Q: The target is a Gcp-like domain-containing protein from Bacillaceae: MNILAMDTSNQLLGVAIVKDGVTLGEHVMHGHRDHSVRLLPAIEQLMKETKTTPADLDRIVVGQGPGSYTGVRISMATAKTMAWALGIDVIGVSSLEALAHQGELFSGYVCPFFDARRGQVYTALYASNSDSFEQTEEIVNPLFSDWLEQLREKGEKILFLSPDIEMYRSMIIEVLGEQAVIPESAIHYARPSVLAQIGAERKADDMHQIVPNYVRMTEAESNWLKQQEQQK

The starting nanobody is: QVQLAETGGGLVQPGGARTLSCAASESISGSLSMGWYRQAPGKPRELVAEIYSDDEIIYGDSLKGRFTISRDNAANTVNLQMNNLAPEDTALYYCNAVVLTKEGFLDYWGQGTQVTVSS

The predicted pose of the binder on its target:
Amino acid sequence: MNILAMDTSNQLLGVAIVKDGVTLGEHVMHGHRDHSVRLLPAIEQLMKETKTTPADLDRIVVGQGPGSYTGVRISMATAKTMAWALGIDVIGVSSLEALAHQGELFSGYVCPFFDARRGQVYTALYASNSDSFEQTEEIVNPLFSDWLEQLREKGEKILFLSPDIEMYRSMIIEVLGEQAVIPESAIHYARPSVLAQIGAERKADDMHQIVPNYVRMTEAESNWLKQQEQQK
Amino acid sequence: QVQLAETGGGLVQPGGARTLSCAASESISGSLSMGWYRQAPGKPRELVAEIYSDDEIIYGDSLKGRFTISRDNAANTVNLQMNNLAPEDTALYYCNAVVLTKEGFLDYWGQGTQVTVSS
Repeated sequence: MNILAMDTSNQLLGVAIVKDGVTLGEHVMHGHRDHSVRLLPAIEQLMKETKTTPADLDRIVVGQGPGSYTGVRISMATAKTMAWALGIDVIGVSSLEALAHQGELFSGYVCPFFDARRGQVYTALYASNSDSFEQTEEIVNPLFSDWLEQLREKGEKILFLSPDIEMYRSMIIEVLGEQAVIPESAIHYARPSVLAQIGAERKADDMHQIVPNYVRMTEAESNWLKQQEQQK
Repeated sequence: QVQLAETGGGLVQPGGARTLSCAASESISGSLSMGWYRQAPGKPRELVAEIYSDDEIIYGDSLKGRFTISRDNAANTVNLQMNNLAPEDTALYYCNAVVLTKEGFLDYWGQGTQVTVSS
């Protein structure tokens, strides 16, 4: 199965080609938000480099966010349009889930998150052990300080994964102390090859029903963010 | 074989406004994206605005709030409204469309229309 995966929901642009579980190529790049790196050129170049034509694709996997309103919509529109034109399936995968899988070998809780401004985050919680990796909290948009107090009550160690980790490192340590595990490594990013592997195991979605993950925003917040991103 | 033709360029006073239009020879409703780019002398080509198939829009960073892209599928056009023009906006403006085929991506470019903002 030849899979194209894409995600532009957050500060990184990610694209990958995975063939029969083997990553043929993967691009993860900064610069999407300042428009120095663009989705369609990145897909085209990756397909050339991996010698993959559009006709070779069996499935498209796309990050649903949560994340930047404009960023999530661009990858979704591109994925749906390509899938429709090629007559293939499109699979939506949570960008938080893809990030969380970077911690699947950790014993305890895995907490992926993205900054959502005003001290809020998009986040979820996963329980991980040698036998399973399961979501235990739905995707939510809390104040991070309130979320950390809730996590403290779990009593077990919590691995934090985020491209925004530096913004919140001090707060995490202050509230959780030794309960918090914050890796120093490059695993703080959702990888598009991981997105592809998750999507390979899923039942195909109706492409008209695949939508960005809009976690509980007020109408005013949604309208404001849309206006700001269209004007940037 | 899509052909793109830009119109609406010319000389404009600082603070002025201009609308560029891009006419496509064939339907553009199935394109992955359409957009406007510009190139000033001695500078690399840069994004001005890009509109995706679902009408989602990206603007270039330096153009915040001054430019508006729109698409009219019935007229088969993509338009760029430019307001509050300044000398740094002087450039050759190109229309672009990206179309997917089974063999690959096709990038279509117009020949460009010059916009010159007088000092």

A: The structures and binding effects described here, however plausible, are computed and not measured.

Q: Numbering sequentially along each chain, what does Y52L in the binder's CDR2 do?

A: Predicted binding is essentially unchanged. Tyrosine lies against the target's L40 and I74, while the smaller leucine reaches only I74. The ring seems dispensable in this pose, and the starting design remains the current lead.

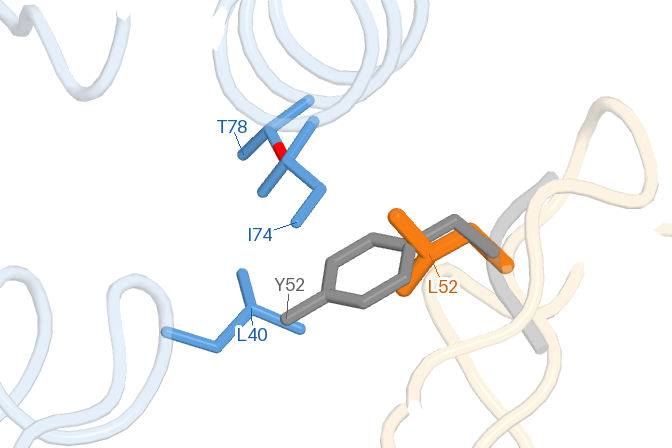
Y52L near target L40, I74 and T78, with the old side chain gray, the new one orange and target residues blue. These views use one predicted model apiece and draw its polar contacts as dashes; some don't hold up in repeat predictions, and the text doesn't count them.

Q: What about E50L/L100P?

A: Predicted affinity falls sharply. In the current lead, E50 in CDR2 forms a salt bridge with target R38, and L100 in CDR3 rests against target P54, M82 and L86. The variant cannot be placed reliably. Losing the charge pair or constraining the loop with proline could each be responsible.

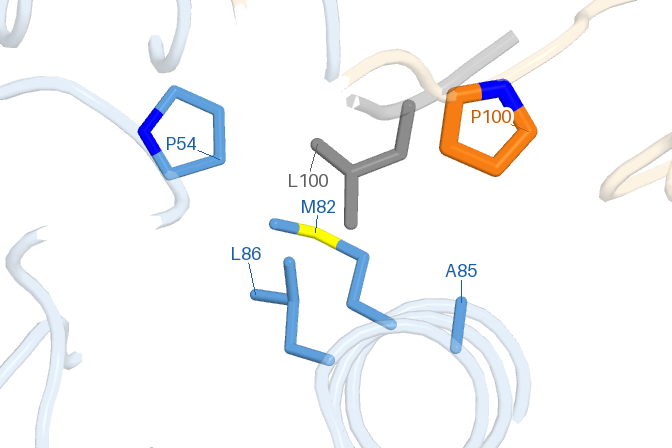
L100P with target P54, M82, A85 and L86.

Q: And F105Y, in CDR3?

A: By the model, this variant is far less likely to bind. Phenylalanine nestles among the target's I43, E44, M47 and M82, whereas the tyrosine version finds no dependable binding position. Only a hydroxyl is added, which suggests that this largely nonpolar patch tolerates its polarity or bulk poorly.

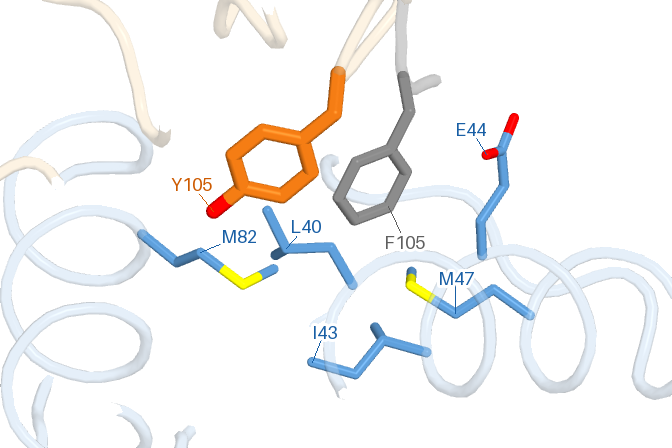
F105Y laid onto the earlier pose, with target L40, I43, E44, M47 and M82.

Q: How does D54I fare?

A: Predicted affinity rises greatly, and this becomes the current lead. The CDR2 aspartate only grazes target R73 and A77, but isoleucine settles against K80, T81 and W84 on a target helix. A branched hydrocarbon probably suits the tryptophan ring and lysine stem better than a carboxylate does. The binder's Y59 also gains contact with target W224.

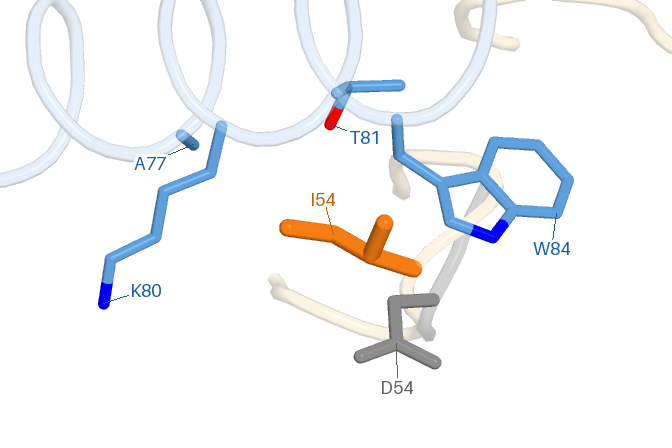
D54I with the old binder laid onto the new pose, beside target A77, K80, T81 and W84.

Q: What happens with L32I/Y52W/Y59P/E103R?

A: The variant is far inferior by the score. At 32 in CDR1, isoleucine keeps target L40 and T81 but loses M82. Binder Y52, which now lies against target A77 and T81, hydrogen bonds to T78; tryptophan covers more surface but lacks that bond. Proline gives up target W224, and position 103 stays peripheral. No single loss can be assigned the blame.

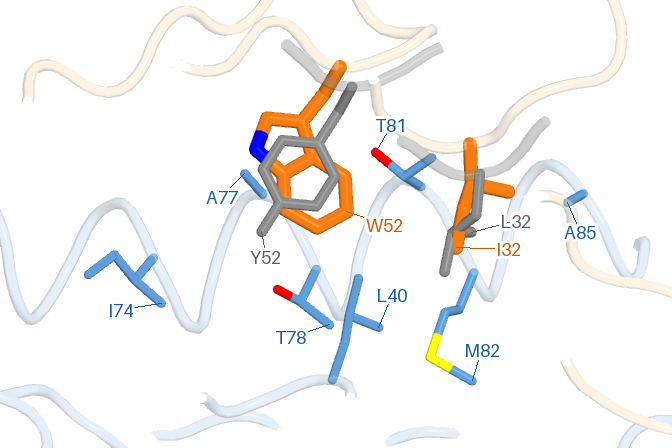
Y52W and L32I with target L40, I74, A77, T78, T81 and M82.

Q: And L32F/K102R?

A: Predicted binding is improved, and both swaps join the current lead. Phenylalanine keeps leucine's contacts with target L40, T81 and M82 and adds T78. Arginine preserves lysine's backbone hydrogen bond to target A55. Fuller packing at 32 is a plausible cause, though the swaps are not separated. Some contacts disappear too, including binder Y52's hydrogen bond to target T78 and binder F105's contact with target I43.

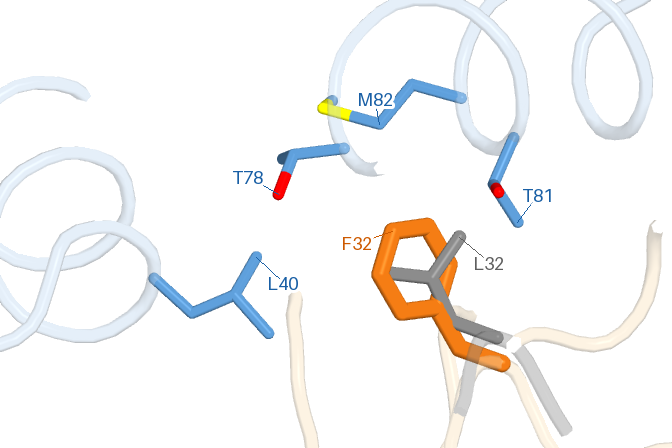
L32F with target L40, T78, T81 and M82.

Q: What does Y52F/V98T do?

A: It is about level by the score, so neither swap is kept. Either ring at 52 meets target A77 and T81, so the hydroxyl appears unnecessary. In CDR3, threonine only brushes target L40, where valine sits snugly.

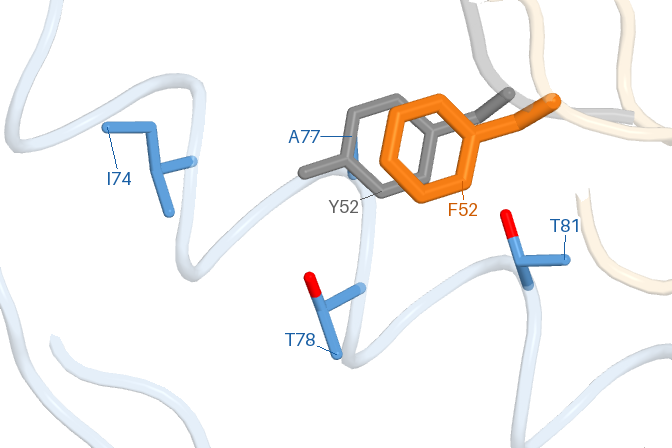
Y52F with target I74, A77, T78 and T81.

Q: What about Y52F/E103R/G104S/D107V?

A: Predicted affinity rises, and all four swaps enter the current lead. Binder position 107 trades a salt bridge with target R38 for valine's contacts with L40, P41 and E44, plus a backbone hydrogen bond to E44. F52 adds target T78, and binder F105 regains target I43. Positions 103 and 104 remain at the fringe near target P54. Broader nonpolar contact may explain the gain, but the credit belongs to the set.

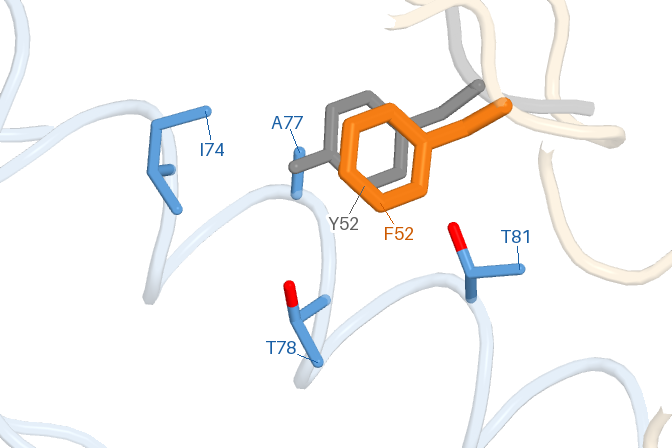
Y52F beside target I74, A77, T78 and T81.

Q: And V98T alone?

A: Predicted binding is about the same, and valine stays. The similarly sized but more polar threonine again loosens the contact with target L40, suggesting that this contact contributes little.

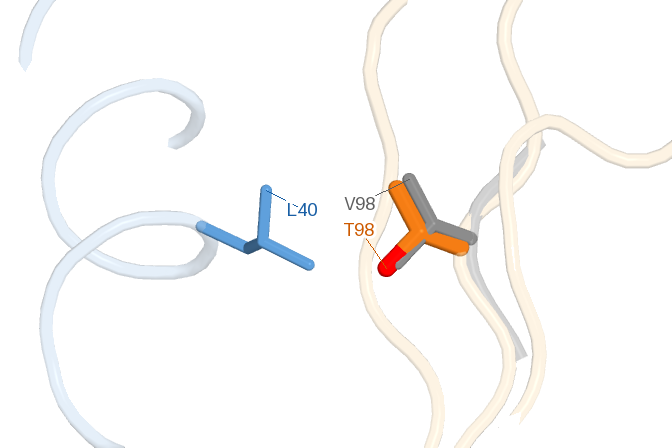
V98T beside target L40.

Q: How does F52L/L100F/F105Y/V107Y fare?

A: Predicted binding is greatly reduced. Binder L52 loses target T78, while F100 adds target M82. Both new tyrosines hydrogen bond to the backbone of target L40, but Y105 loses target M47. Binder E56 also switches its salt bridge from target K232 to K80. The drop fits the earlier F105Y result, although the other swaps may contribute.

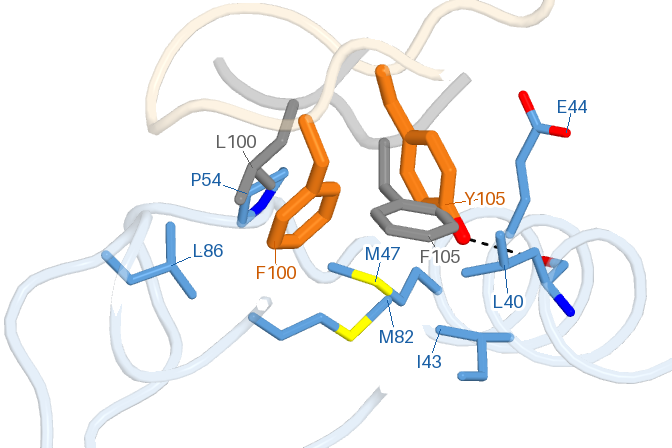
F105Y and L100F with target L40, I43, E44, M47, P54, M82 and L86.

Q: What happens with E50W/I54T/E56P/Y59W, all in CDR2?

A: The model makes this variant less likely to bind. W50 gains target S36, L40 and I74, and W59 exchanges target Q231 for W224 and Q228. T54 hydrogen bonds to target T81 but loses K80, while proline removes binder E56's salt bridges to target R73 and K232. Those losses may outweigh the added aromatic surface.

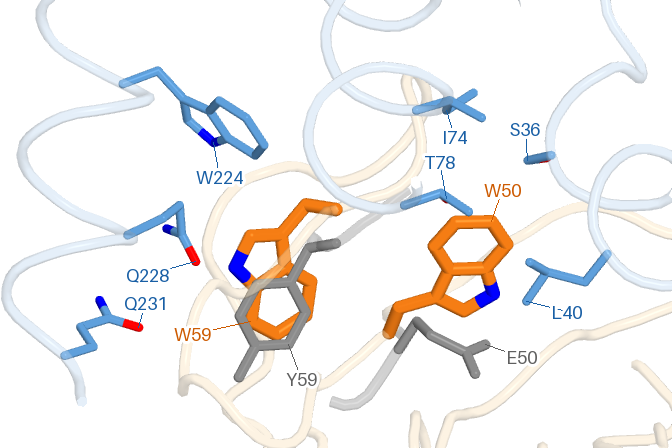
Y59W and E50W with target S36, L40, I74, W224, Q228 and Q231.

Q: And S53R?

A: Predicted affinity holds roughly steady, so the current lead stands. The binder's serine scarcely reaches target T81, while arginine extends to target W84. That added contact brings no evident benefit.

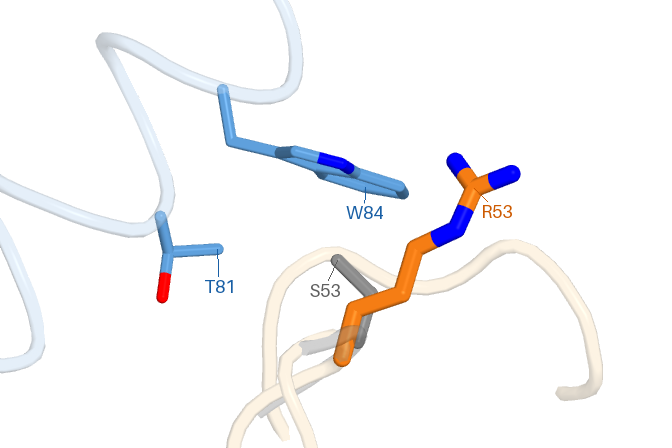
S53R with target T81 and W84.

Q: What does F32Y/V107N do?

A: Predicted affinity falls. Tyrosine keeps the ring's contacts with target T78, T81 and M82 and hydrogen bonds to the T78 backbone. Asparagine, however, makes no lasting contact where valine meets target L40, P41 and E44. Vacating that patch is a plausible cost, though burying the new hydroxyl could also matter.

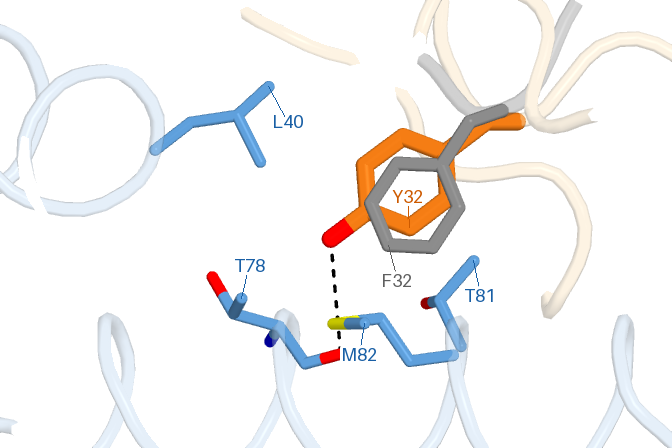
F32Y with target L40, T78, T81 and M82.

Q: What about F52L/I57Y?

A: This pair is inferior by the score. Leucine keeps target A77 and T81 but loses T78. Binder position 57 holds its hydrogen bond to target R73 with either side chain, as suits a bond made through the backbone.

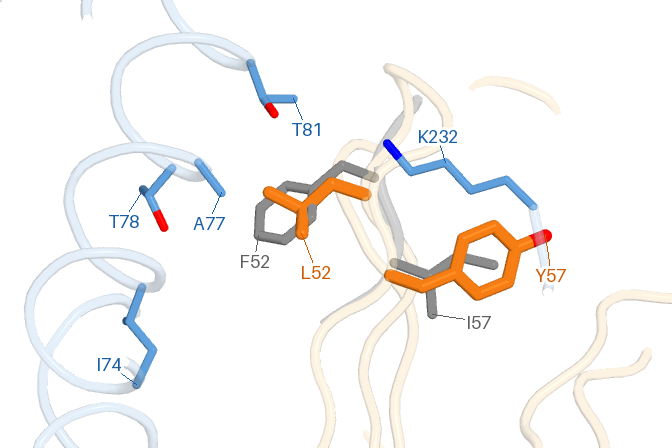
F52L and I57Y with target I74, A77, T78, T81 and K232.

Q: And Y59N/F105Q?

A: Predicted binding is sharply reduced. Binder F105 spans target L40, I43, E44, M47 and M82, whereas glutamine retains only L40, hydrogen bonding to its backbone. N59 loses target Q231, and binder E56 loses its salt bridge to target K232. A flexible amide is probably a poor substitute for the ring at 105, though its effect is not isolated.

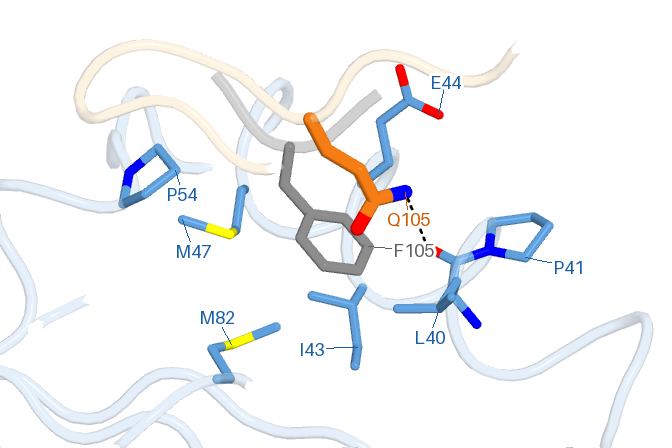
F105Q with target L40, I43, E44, M47 and M82.

Q: What does F52L do alone?

A: Predicted affinity falls. Leucine again fails to reach target T78, and binder I54 loses target K80. This swap could therefore account for the F52L/I57Y result. Leucine is tolerated in the starting design, but there position 52 faces target L40 and I74, so the ring's value seems to depend on its surroundings.

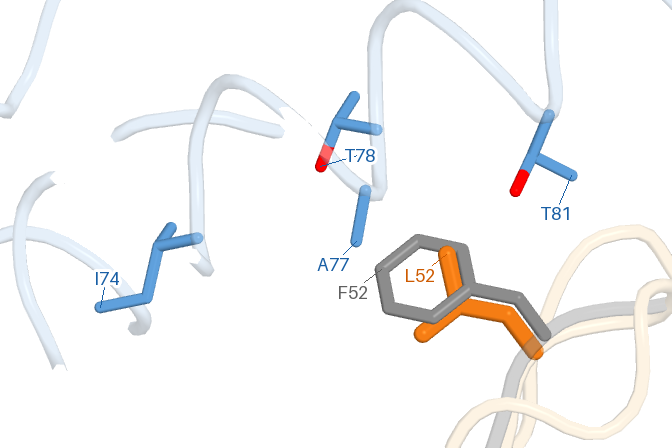
F52L with target I74, A77, T78 and T81.

Q: And L100D/F105L?

A: Binding is far less likely, by the model, and no trustworthy arrangement of the complex emerges. Aspartate would put a charge where leucine meets the target's nonpolar P54 and L86. Leucine at 105 would offer less surface to the patch around target I43 and M47. Either could undermine CDR3's hold.

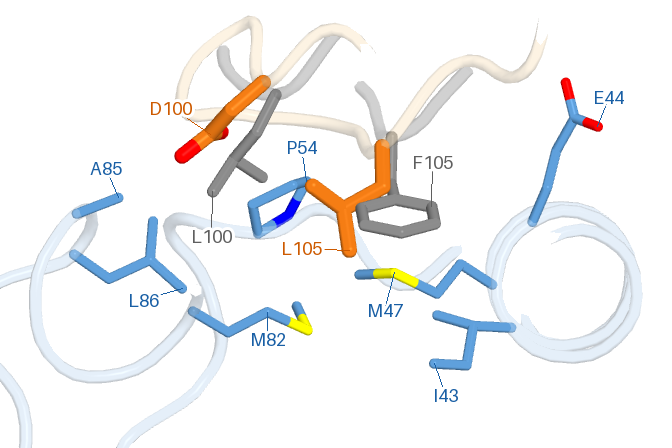
F105L and L100D laid onto the earlier pose, with target I43, E44, M47, P54, M82 and L86.

Q: Which design is best overall?

A: The one carrying L32F/Y52F/D54I/K102R/E103R/G104S/D107V is far superior to the start by the score, and its interface is predicted with confidence.

Its sequence is: QVQLAETGGGLVQPGGARTLSCAASESISGSFSMGWYRQAPGKPRELVAEIFSIDEIIYGDSLKGRFTISRDNAANTVNLQMNNLAPEDTALYYCNAVVLTRRSFLVYWGQGTQVTVSS

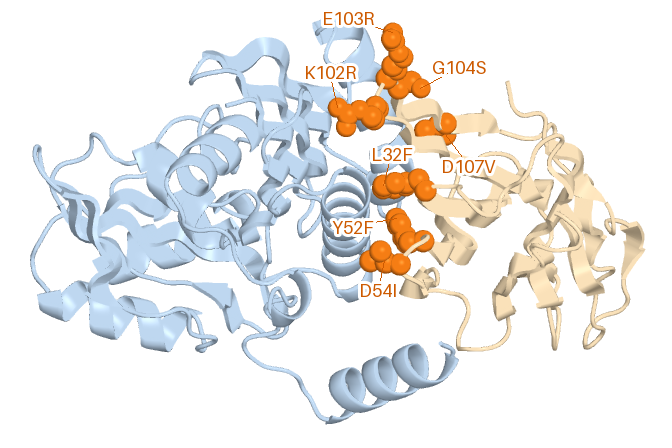
The whole final complex, with the target pale blue, the binder pale orange and side chains that differ from the start as orange spheres.

Q: What does this target want from a binder?

A: The predictions favor nonpolar side chains against its helices. The clearest evidence is for isoleucine at binder position 54, against target K80, T81 and W84, and phenylalanine at 105, among target L40, I43, E44, M47 and M82. Phenylalanine also beats leucine at 52 once that position faces target A77, T78 and T81.

Combined swaps support phenylalanine at binder position 32, leucine at 100, valine at 107, and glutamate at 56 to pair with target R73 and K232. Binder positions 57 and 102 supply backbone hydrogen bonds, while 53 and 98 tolerate the swaps tried.

The predictions argue against aspartate at 54 and tyrosine at 105. They also disfavor the combinations that otherwise replace F105, put proline at 56, 59 or 100, or bring aspartate to 100 or asparagine to 107. They favor preserving close nonpolar fit over trading it for an extra hydrogen bond.